# Mutating a minibinder against a nuclear transport factor 2 family protein

The target was a nuclear transport factor 2 family protein from Chitinophagaceae.

Target sequence: MSNQPNEARIEQDLNELIQYLVGFCADLIEKYGEFFPVGAYLDVSGGLVPLGVYEGNEQPESAAVIAQYQKVFGKLVAQGSATAWAIAWDARVTGENYPEGTDAVVLDTWHGLAKRQVQYTFPYHLEEGIATFPDNWWGVYTDEENIQ

Starting minibinder: MILIFYLDKDKNADKFRFTFLITNNGKPYILFVNVRVIKSDDGEDRFLAVEISIDGSDKDYEFFVEVDDDPDDYLEKILKAAIEVVEEQ

The predicted pose of the binder on its target:
Amino acid sequence: MSNQPNEARIEQDLNELIQYLVGFCADLIEKYGEFFPVGAYLDVSGGLVPLGVYEGNEQPESAAVIAQYQKVFGKLVAQGSATAWAIAWDARVTGENYPEGTDAVVLDTWHGLAKRQVQYTFPYHLEEGIATFPDNWWGVYTDEENIQ
Amino acid sequence: MILIFYLDKDKNADKFRFTFLITNNGKPYILFVNVRVIKSDDGEDRFLAVEISIDGSDKDYEFFVEVDDDPDDYLEKILKAAIEVVEEQ
């Protein structure tokens, strides 16, 4: 009961990040068939800011890009510049409804007011240049508490 | 390197912001980038006013560049400006 205003704010903020990043990923999937990890954060006024990474002539692995996003977001949070963030990447996943696996957009999310953080998984399939996302997405807690 | 943005598709958008992590000679720089879109009175020419600051620095950098009405050209010009700032460090 006492956390209902925070829950509504957390949901609103995360939905904004998710809608932005999943929409971006859908466009990349339709255009290129895949994508490297993408990220964004919300600033203290609720403005959404995409984060880009450039490392010269190297093509880094997705795991390295995700780690760089996490490092930057950690610094922005510590500075009081970011109140929430998300990182999205392309993965092949299994789940209860997908024992043989499915392509998915996977998002790590973080919110400063949340006690537990969530990873979301949005299965998709690409047919004739069109990416479709079934309504059977899911979220799992990452077992981290917000210490700040 | 891949720098991927999802530019706002609202045709009236005239401002947007990015944060970049750019590594040069093994040193990482976090850049805060503010962009204004400026269109000529007749709509024939389009420019970006790009303002860049580096996290931890009080110096600002400004660029004024002509662009096509094409998100890829926006991104190319913005990234070029950001790289130039980092290379001058």
């Amino acid at each position: 009961m006492s956390n209902q205003p925070n829950e509504a704010r957390i949901e609103q903020d995360l939905n904004e990040l998710i809608q932005y990043l999943v929409g971006f990923c859908a466009d990349l999937i339709e255009k290129y068939g895949e994508f490297f990890p993408v990220g964004a954060y919300l600033d203290v006024s609720g403005g959404l800011v995409p984060l880009g990474v450039y490392e010269g002539n190297e093509q880094p692995e997705s795991a390295a890009v995700i780690a760089q996003y996490q490092k930057v977001f950690g610094k922005l949070v510590a500075q009081g510049s970011a109140t929430a963030w998300a990182i999205a990447w392309d993965a092949r996943v299994t789940g209860e409804n997908y024992p043989e696996g499915t392509d998915a957009v996977v998002l790590d999310t973080w919110h400063g007011l949340a006690k537990r953080q969530v990873q979301y998984t949005f299965p998709y399939h690409l047919e004739e240049g069109i990416a479709t996302f079934p309504d059977n997405w899911w979220g799992v807690y990452t077992d981290e508490e917000n210490i700040q | 390197m891949i720098l991927i943005f999802y530019l706002d598709k609202d045709k009236n958008a005239d401002k947007f912001r990015f944060t970049f992590l750019i590594t040069n000679n093994g040193k990482p720089y976090i850049l805060f980038v503010n962009v204004r879109v400026i269109k000529s009175d007749d709509g024939e020419d389009r420019f970006l006013a790009v303002e860049i600051s580096i996290d931890g620095s009080d110096k600002d950098y400004e660029f004024f560049v002509e662009v096509d009405d094409d998100p890829d050209d926006y991104l190319e010009k913005i990234l070029k400006a950001a790289i130039e700032v980092v290379e001058e460090q």

All structures and outcomes below come from computational predictions of the binding interface, not from measurements.

## Trial 1: I2M, L3A, I22L

With I2M, L3A and I22L, predicted affinity was about the same as for the starting design, which remained the baseline. In the binder's N-terminal loop, Met2 reached target Phe36 and Pro60, while Ala3 lay against target Phe24 instead of Gly52 and Val53. Leu22, in the first strand, kept the contact with target Tyr54. Gains may have offset losses.

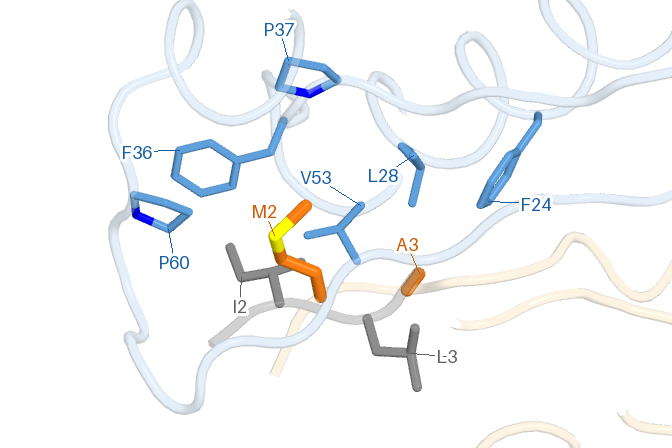
L3A and I2M near target Phe24, Phe36, Val53 and Pro60, with old side chains gray, new ones orange and target residues blue. In every panel, a dashed line is a polar contact in that particular model; the text counts only contacts that most of the models share.

## Trial 2: I2Q, R17A, F32N

The combination of I2Q, R17A and F32N was predicted to bind far worse, and no reliable complex emerged. Binder Ile2 had only grazed the target, but Arg17 had formed a salt bridge with target Asp43, and Phe32 had rested on target Leu76. Removing that charge or that ring could have been responsible.

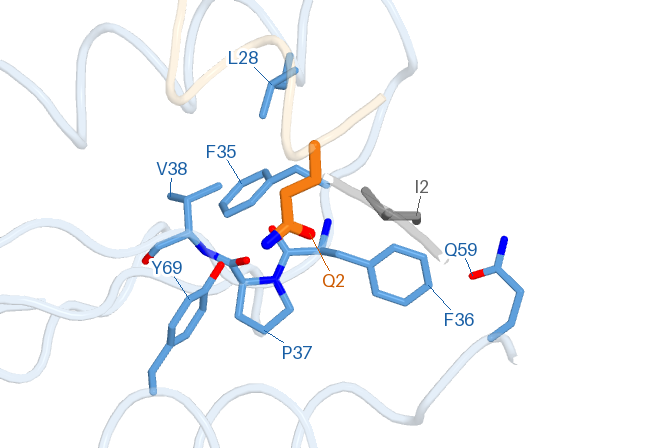
I2Q superimposed near target Leu28, Phe36 and Val38.

## Trial 3: Y6M, R17V, T23S

Y6M, R17V and T23S made the modelled interaction weaker. Binder Tyr6 had hydrogen-bonded to target Tyr20 and Asp27, whereas Met6 merely leaned on target Phe24. Val17 still touched target Val49 but could not form the salt bridge, and Ser23 lost the backbone hydrogen bond to target Tyr54. Each mutation removed polar bonding, so none could be singled out.

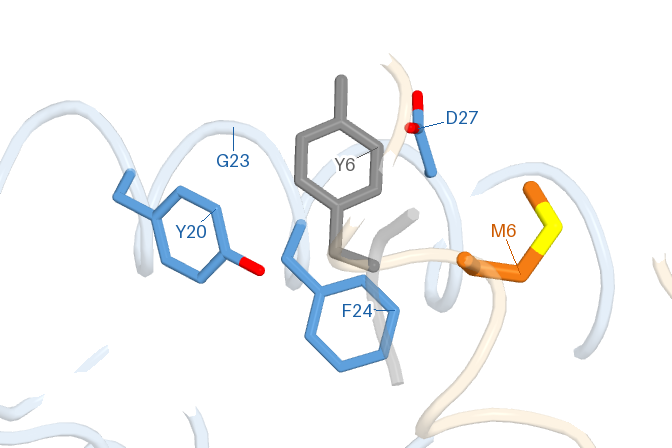
Y6M beside target Tyr20, Phe24 and Asp27.

## Trial 4: F20K

After F20K, predicted affinity was much lower. Like the phenylalanine, binder Lys20 lay over target Gly52, and it added a hydrogen bond to the backbone of target Tyr54. However, the binder shifted, and its Ile4 left target Phe24 and Leu28. Glycine exposes a flat patch of strand, which a ring probably covers better than a flexible, charged chain.

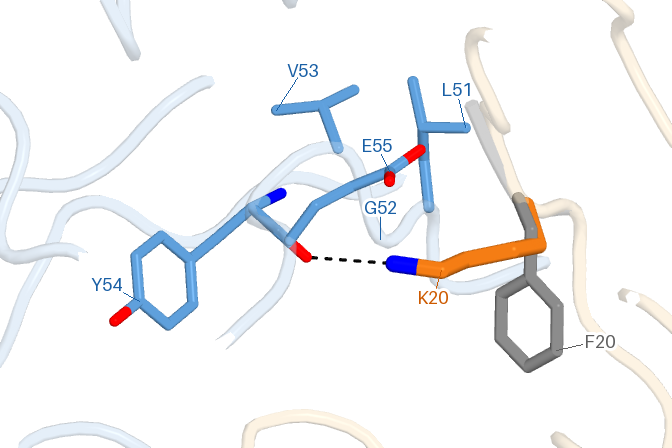
F20K over target Gly52, Val53 and Tyr54.

## Trial 5: I4K, F5Q, L79R

The modelled interface deteriorated sharply with I4K, F5Q and L79R, leaving no dependable pose. Binder Ile4 had nestled against target Phe24, Leu28 and Val38, Phe5 had brushed target Phe24, and the helix residue Leu79 had met target Tyr54. Making all these side chains polar at once may have cost too much hydrophobic contact.

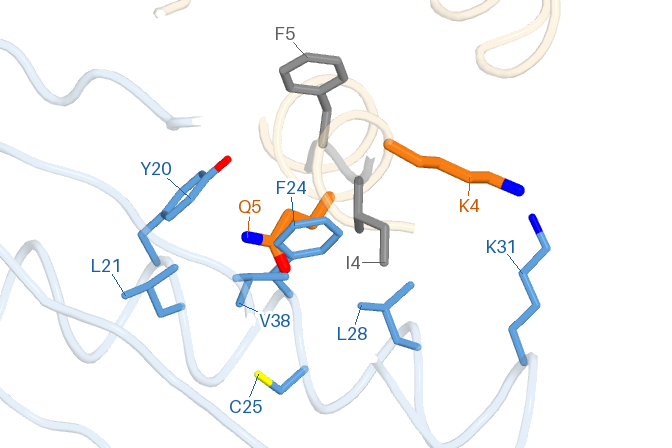
F5Q and I4K superimposed near target Phe24, Leu28 and Val38.

## Trial 6: D55Y

The D55Y variant was predicted to bind much worse. Binder Asp55, in a loop, had formed a salt bridge with Lys75 and a hydrogen bond with Gln79 on a target helix. Tyrosine touched both but made neither bond, suggesting that bulk could not replace a carboxylate here.

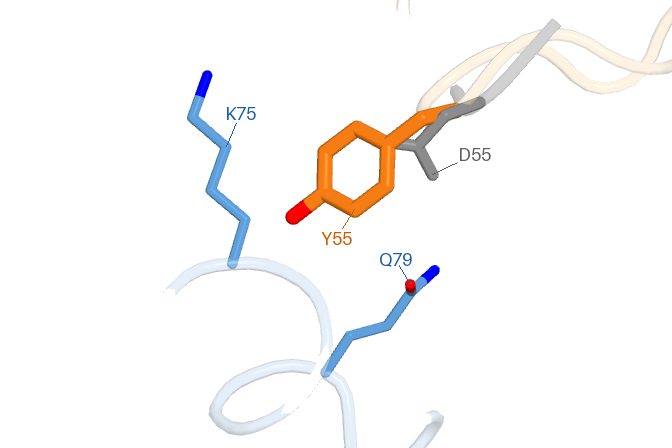
D55Y facing target Lys75 and Gln79.

## Trial 7: F20W

F20W left predicted affinity essentially unchanged and was not adopted. Binder Trp20 covered target Gly52 as phenylalanine had. Alongside the lysine result, this suggested that the site suited an aromatic ring, with no benefit from a larger one.

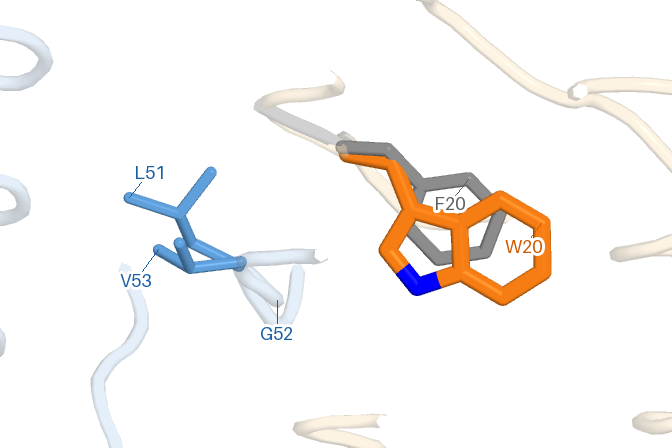
F20W over target Leu51, Gly52 and Val53.

## Trial 8: I2A, F5N, I22V

The modelled interaction grew weaker with I2A, F5N and I22V. Binder Val22 stayed on target Tyr54, but the pose moved. Ala2 and Asn5 settled against target Phe24, while binder Ile4 lost that residue and target Leu28. A new salt bridge between binder Asp8 and target Lys31 apparently did not compensate.

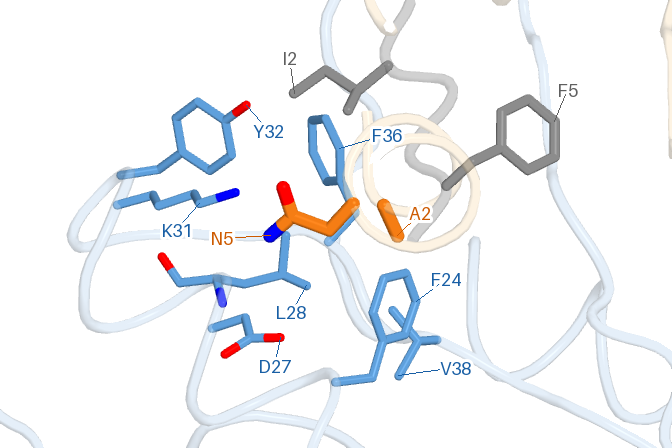
F5N and I2A near target Phe24, Leu28 and Lys31.

## Trial 9: F18K

On its own, F18K made predicted affinity far lower, and the binder could not be placed with confidence. Binder Phe18, in the first strand, had rested on target Pro50. A charged side chain was probably a poor partner for that nonpolar ring.

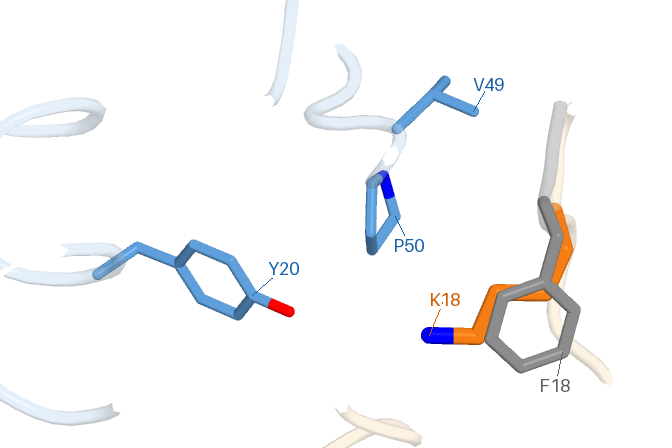
F18K near target Tyr20, Val49 and Pro50.

## Trial 10: I4R, R17K, L21A

The design carrying I4R, R17K and L21A was predicted to bind better and became the baseline. Binder Lys17 preserved the salt bridge to target Asp43. Ala21 gave up leucine's packing against target Val53, Gln68 and Val72 but kept the backbone hydrogen bonds to target Gly52 and Tyr54. Arg4 only skimmed target Phe24, Leu28 and Tyr32. The contacts, mostly losses, did not explain the gain.

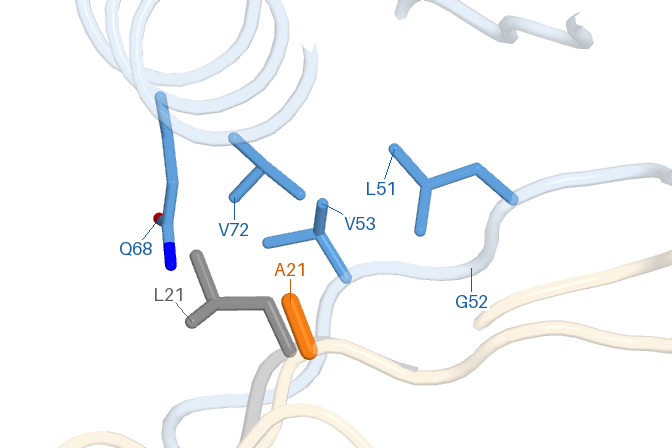
L21A beside target Gly52, Val53, Gln68 and Val72.

## Trial 11: K11L

Predicted affinity held roughly level with K11L, so the baseline stayed. Neither lysine nor leucine at this binder loop position made lasting contact with the target, which probably explained the indifference.

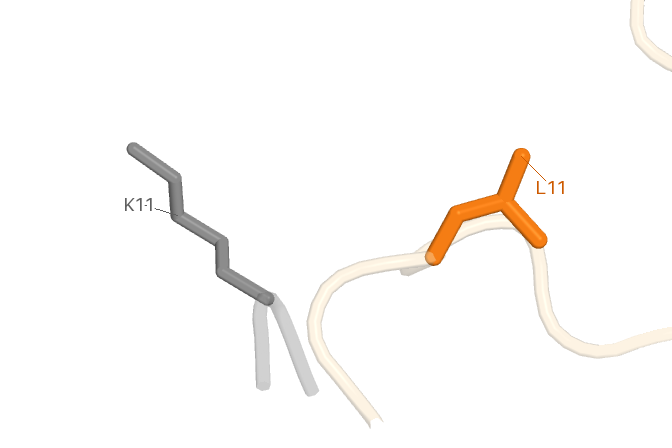
K11L, with no target residue close enough to draw.

## Trial 12: L3I, R4I, F18E

L3I, R4I and F18E made the modelled interaction far weaker, with no trustworthy pose. Binder Leu3 had lain along target Gly52, Val53 and Tyr54, and R4I restored the starting residue. Glu18 again put a charge where phenylalanine had met target Pro50, making it a plausible cause, though it was not tested alone.

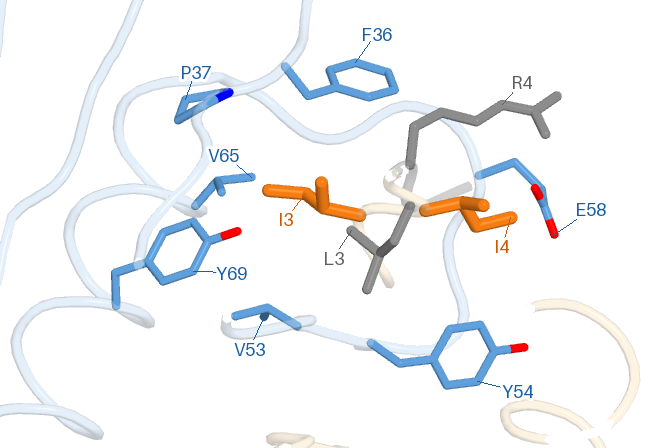
R4I and L3I near target Phe36, Val53 and Tyr54.

## Trial 13: D55H

With D55H, the binder was predicted to bind far worse. Its His55 retained the hydrogen bond to target Gln79 but lost the salt bridge to target Lys75. Together with D55Y, this pointed to the negative charge as the important feature.

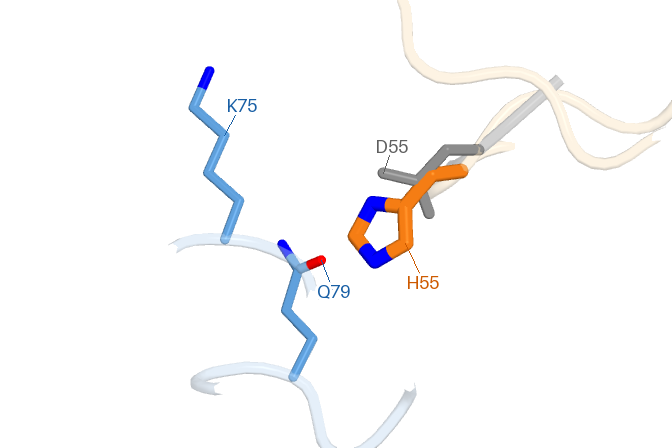
D55H facing target Lys75 and Gln79.

## Trial 14: Y6F, K17L, I83F

Predicted affinity was lower for Y6F, K17L and I83F. The pose shifted, and binder Phe6 touched target Tyr20 without the earlier backbone hydrogen bond. Leu17 kept target Val49 but lost the salt bridge to Asp43. Closer packing of the helix residue Phe83 on target Tyr54 seemed insufficient to offset these losses.

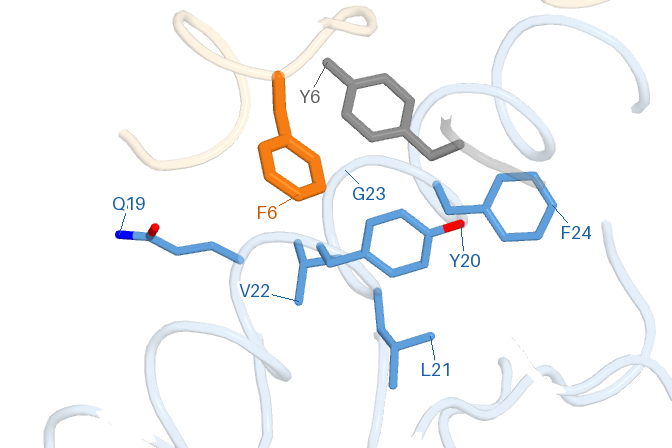
Y6F beside target Tyr20, Gly23 and Phe24.

## Trial 15: F5L

The modelled interface improved with F5L, which was carried into the baseline. Binder Phe5 had been lying on target Pro50, whereas Leu5 had no consistent contact. The benefit may have been indirect: the smaller residue perhaps let the loop settle, since neighbouring Arg4 gained a hydrogen bond to target Tyr32.

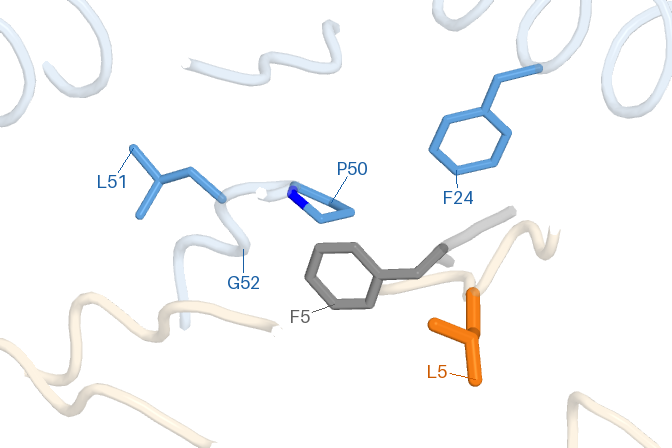
F5L near target Phe24 and Pro50.

## Trial 16: F18Y, A21F, I83Y

Together, F18Y, A21F and I83Y were predicted to bind worse. Binder Phe21 spread across target Val53, Glu55, Gln68 and Val72. However, Tyr18 kept target Pro50 while losing Gly52, Tyr83 drew back from target Tyr54, and binder Tyr6 lost its backbone hydrogen bond to target Tyr20. The larger side chains may have disturbed the fit.

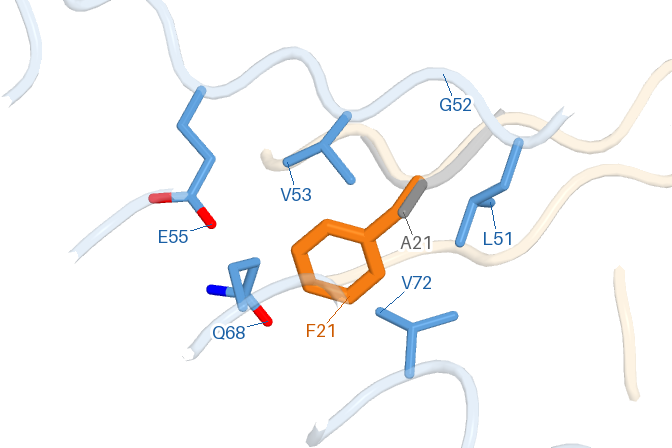
A21F against target Val53, Glu55, Gln68 and Val72.

## Trial 17: Y6N, D10Q, F18V

Y6N, D10Q and F18V gave a stronger modelled interaction, and all were carried forward. Binder Asn6 kept the backbone hydrogen bond to target Tyr20 and the packing on Tyr20 and Phe24. Gln10 came within light contact of target Tyr20, Leu48 and Pro50. Val18 only grazed target Val49 and Pro50, while binder Leu5 moved onto Pro50, perhaps using the freed space. Binder Arg4 lost its hydrogen bond, and Asp8 approached the like-charged target Asp27, so the contacts explained the gain only partly.

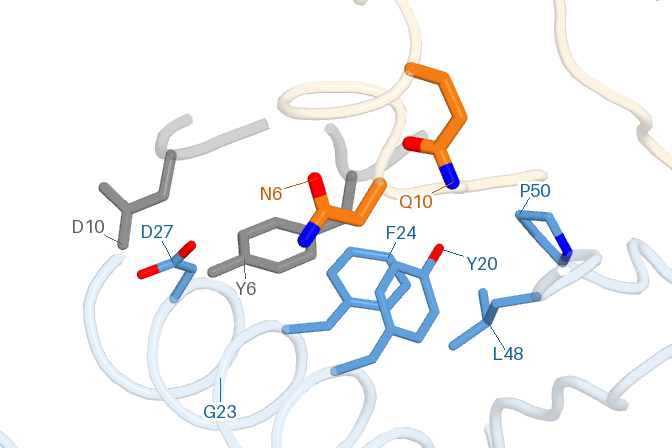
Y6N and D10Q near target Tyr20, Phe24, Leu48 and Pro50.

## Trial 18: I2R

I2R made no appreciable difference to predicted affinity and was not kept. Binder Ile2 had just reached target Phe36, and arginine found no stable partner, so little seemed to depend on this side chain.

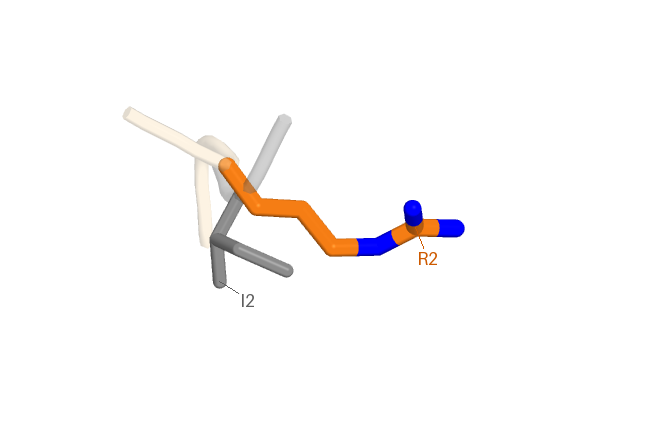
I2R, with no target residue close enough to draw.

## The resulting design

The best design came from trial 17 and carried I4R, F5L, Y6N, D10Q, R17K, F18V and L21A. It was predicted to bind far better than the starting minibinder, with a confidently modelled interface.

Final sequence: MILRLNLDKQKNADKFKVTFAITNNGKPYILFVNVRVIKSDDGEDRFLAVEISIDGSDKDYEFFVEVDDDPDDYLEKILKAAIEVVEEQ

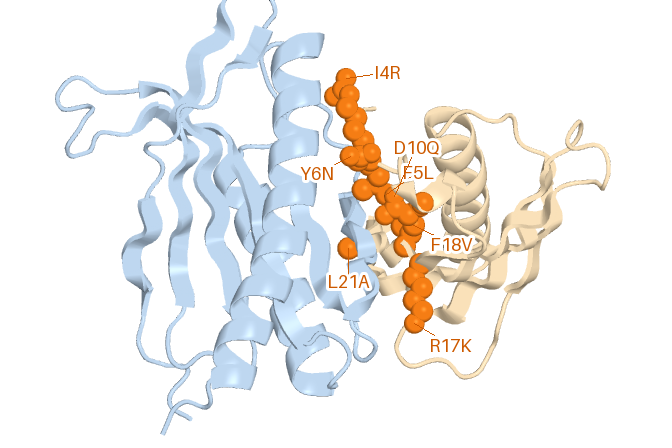
The final complex, with the target pale blue, the binder pale orange and side chains that differ from the start as orange spheres.

## What this target wants from a binder

The predictions favored a binder strand paired with the target's strand from Pro50 to Tyr54, through backbone hydrogen bonds from binder Thr19, Ala21 and Thr23. Thr19 also hydrogen-bonded to target Tyr41. Position 20 suited an aromatic ring over target Gly52, while alanine sufficed at 21. Nonpolar binder residues surrounded this pairing: Leu3, Ile22, Leu79 and Ile83 on target Tyr54, Ile30 on target Val72, and Phe32 on target Leu76.

The models also favored complementary charges. The clearest case was binder Asp55 facing target Lys75. Lysine or arginine at binder position 17, facing target Asp43, was supported too, although only by combined mutations. In the N-terminal loop, they favored leucine over phenylalanine at position 5, and every improved design kept the backbone hydrogen bond from position 6 to target Tyr20.

The changes to avoid, according to these predictions, were neutralizing binder position 55 and probably 17, placing lysine at 20, and putting a charge at 18 beside target Pro50.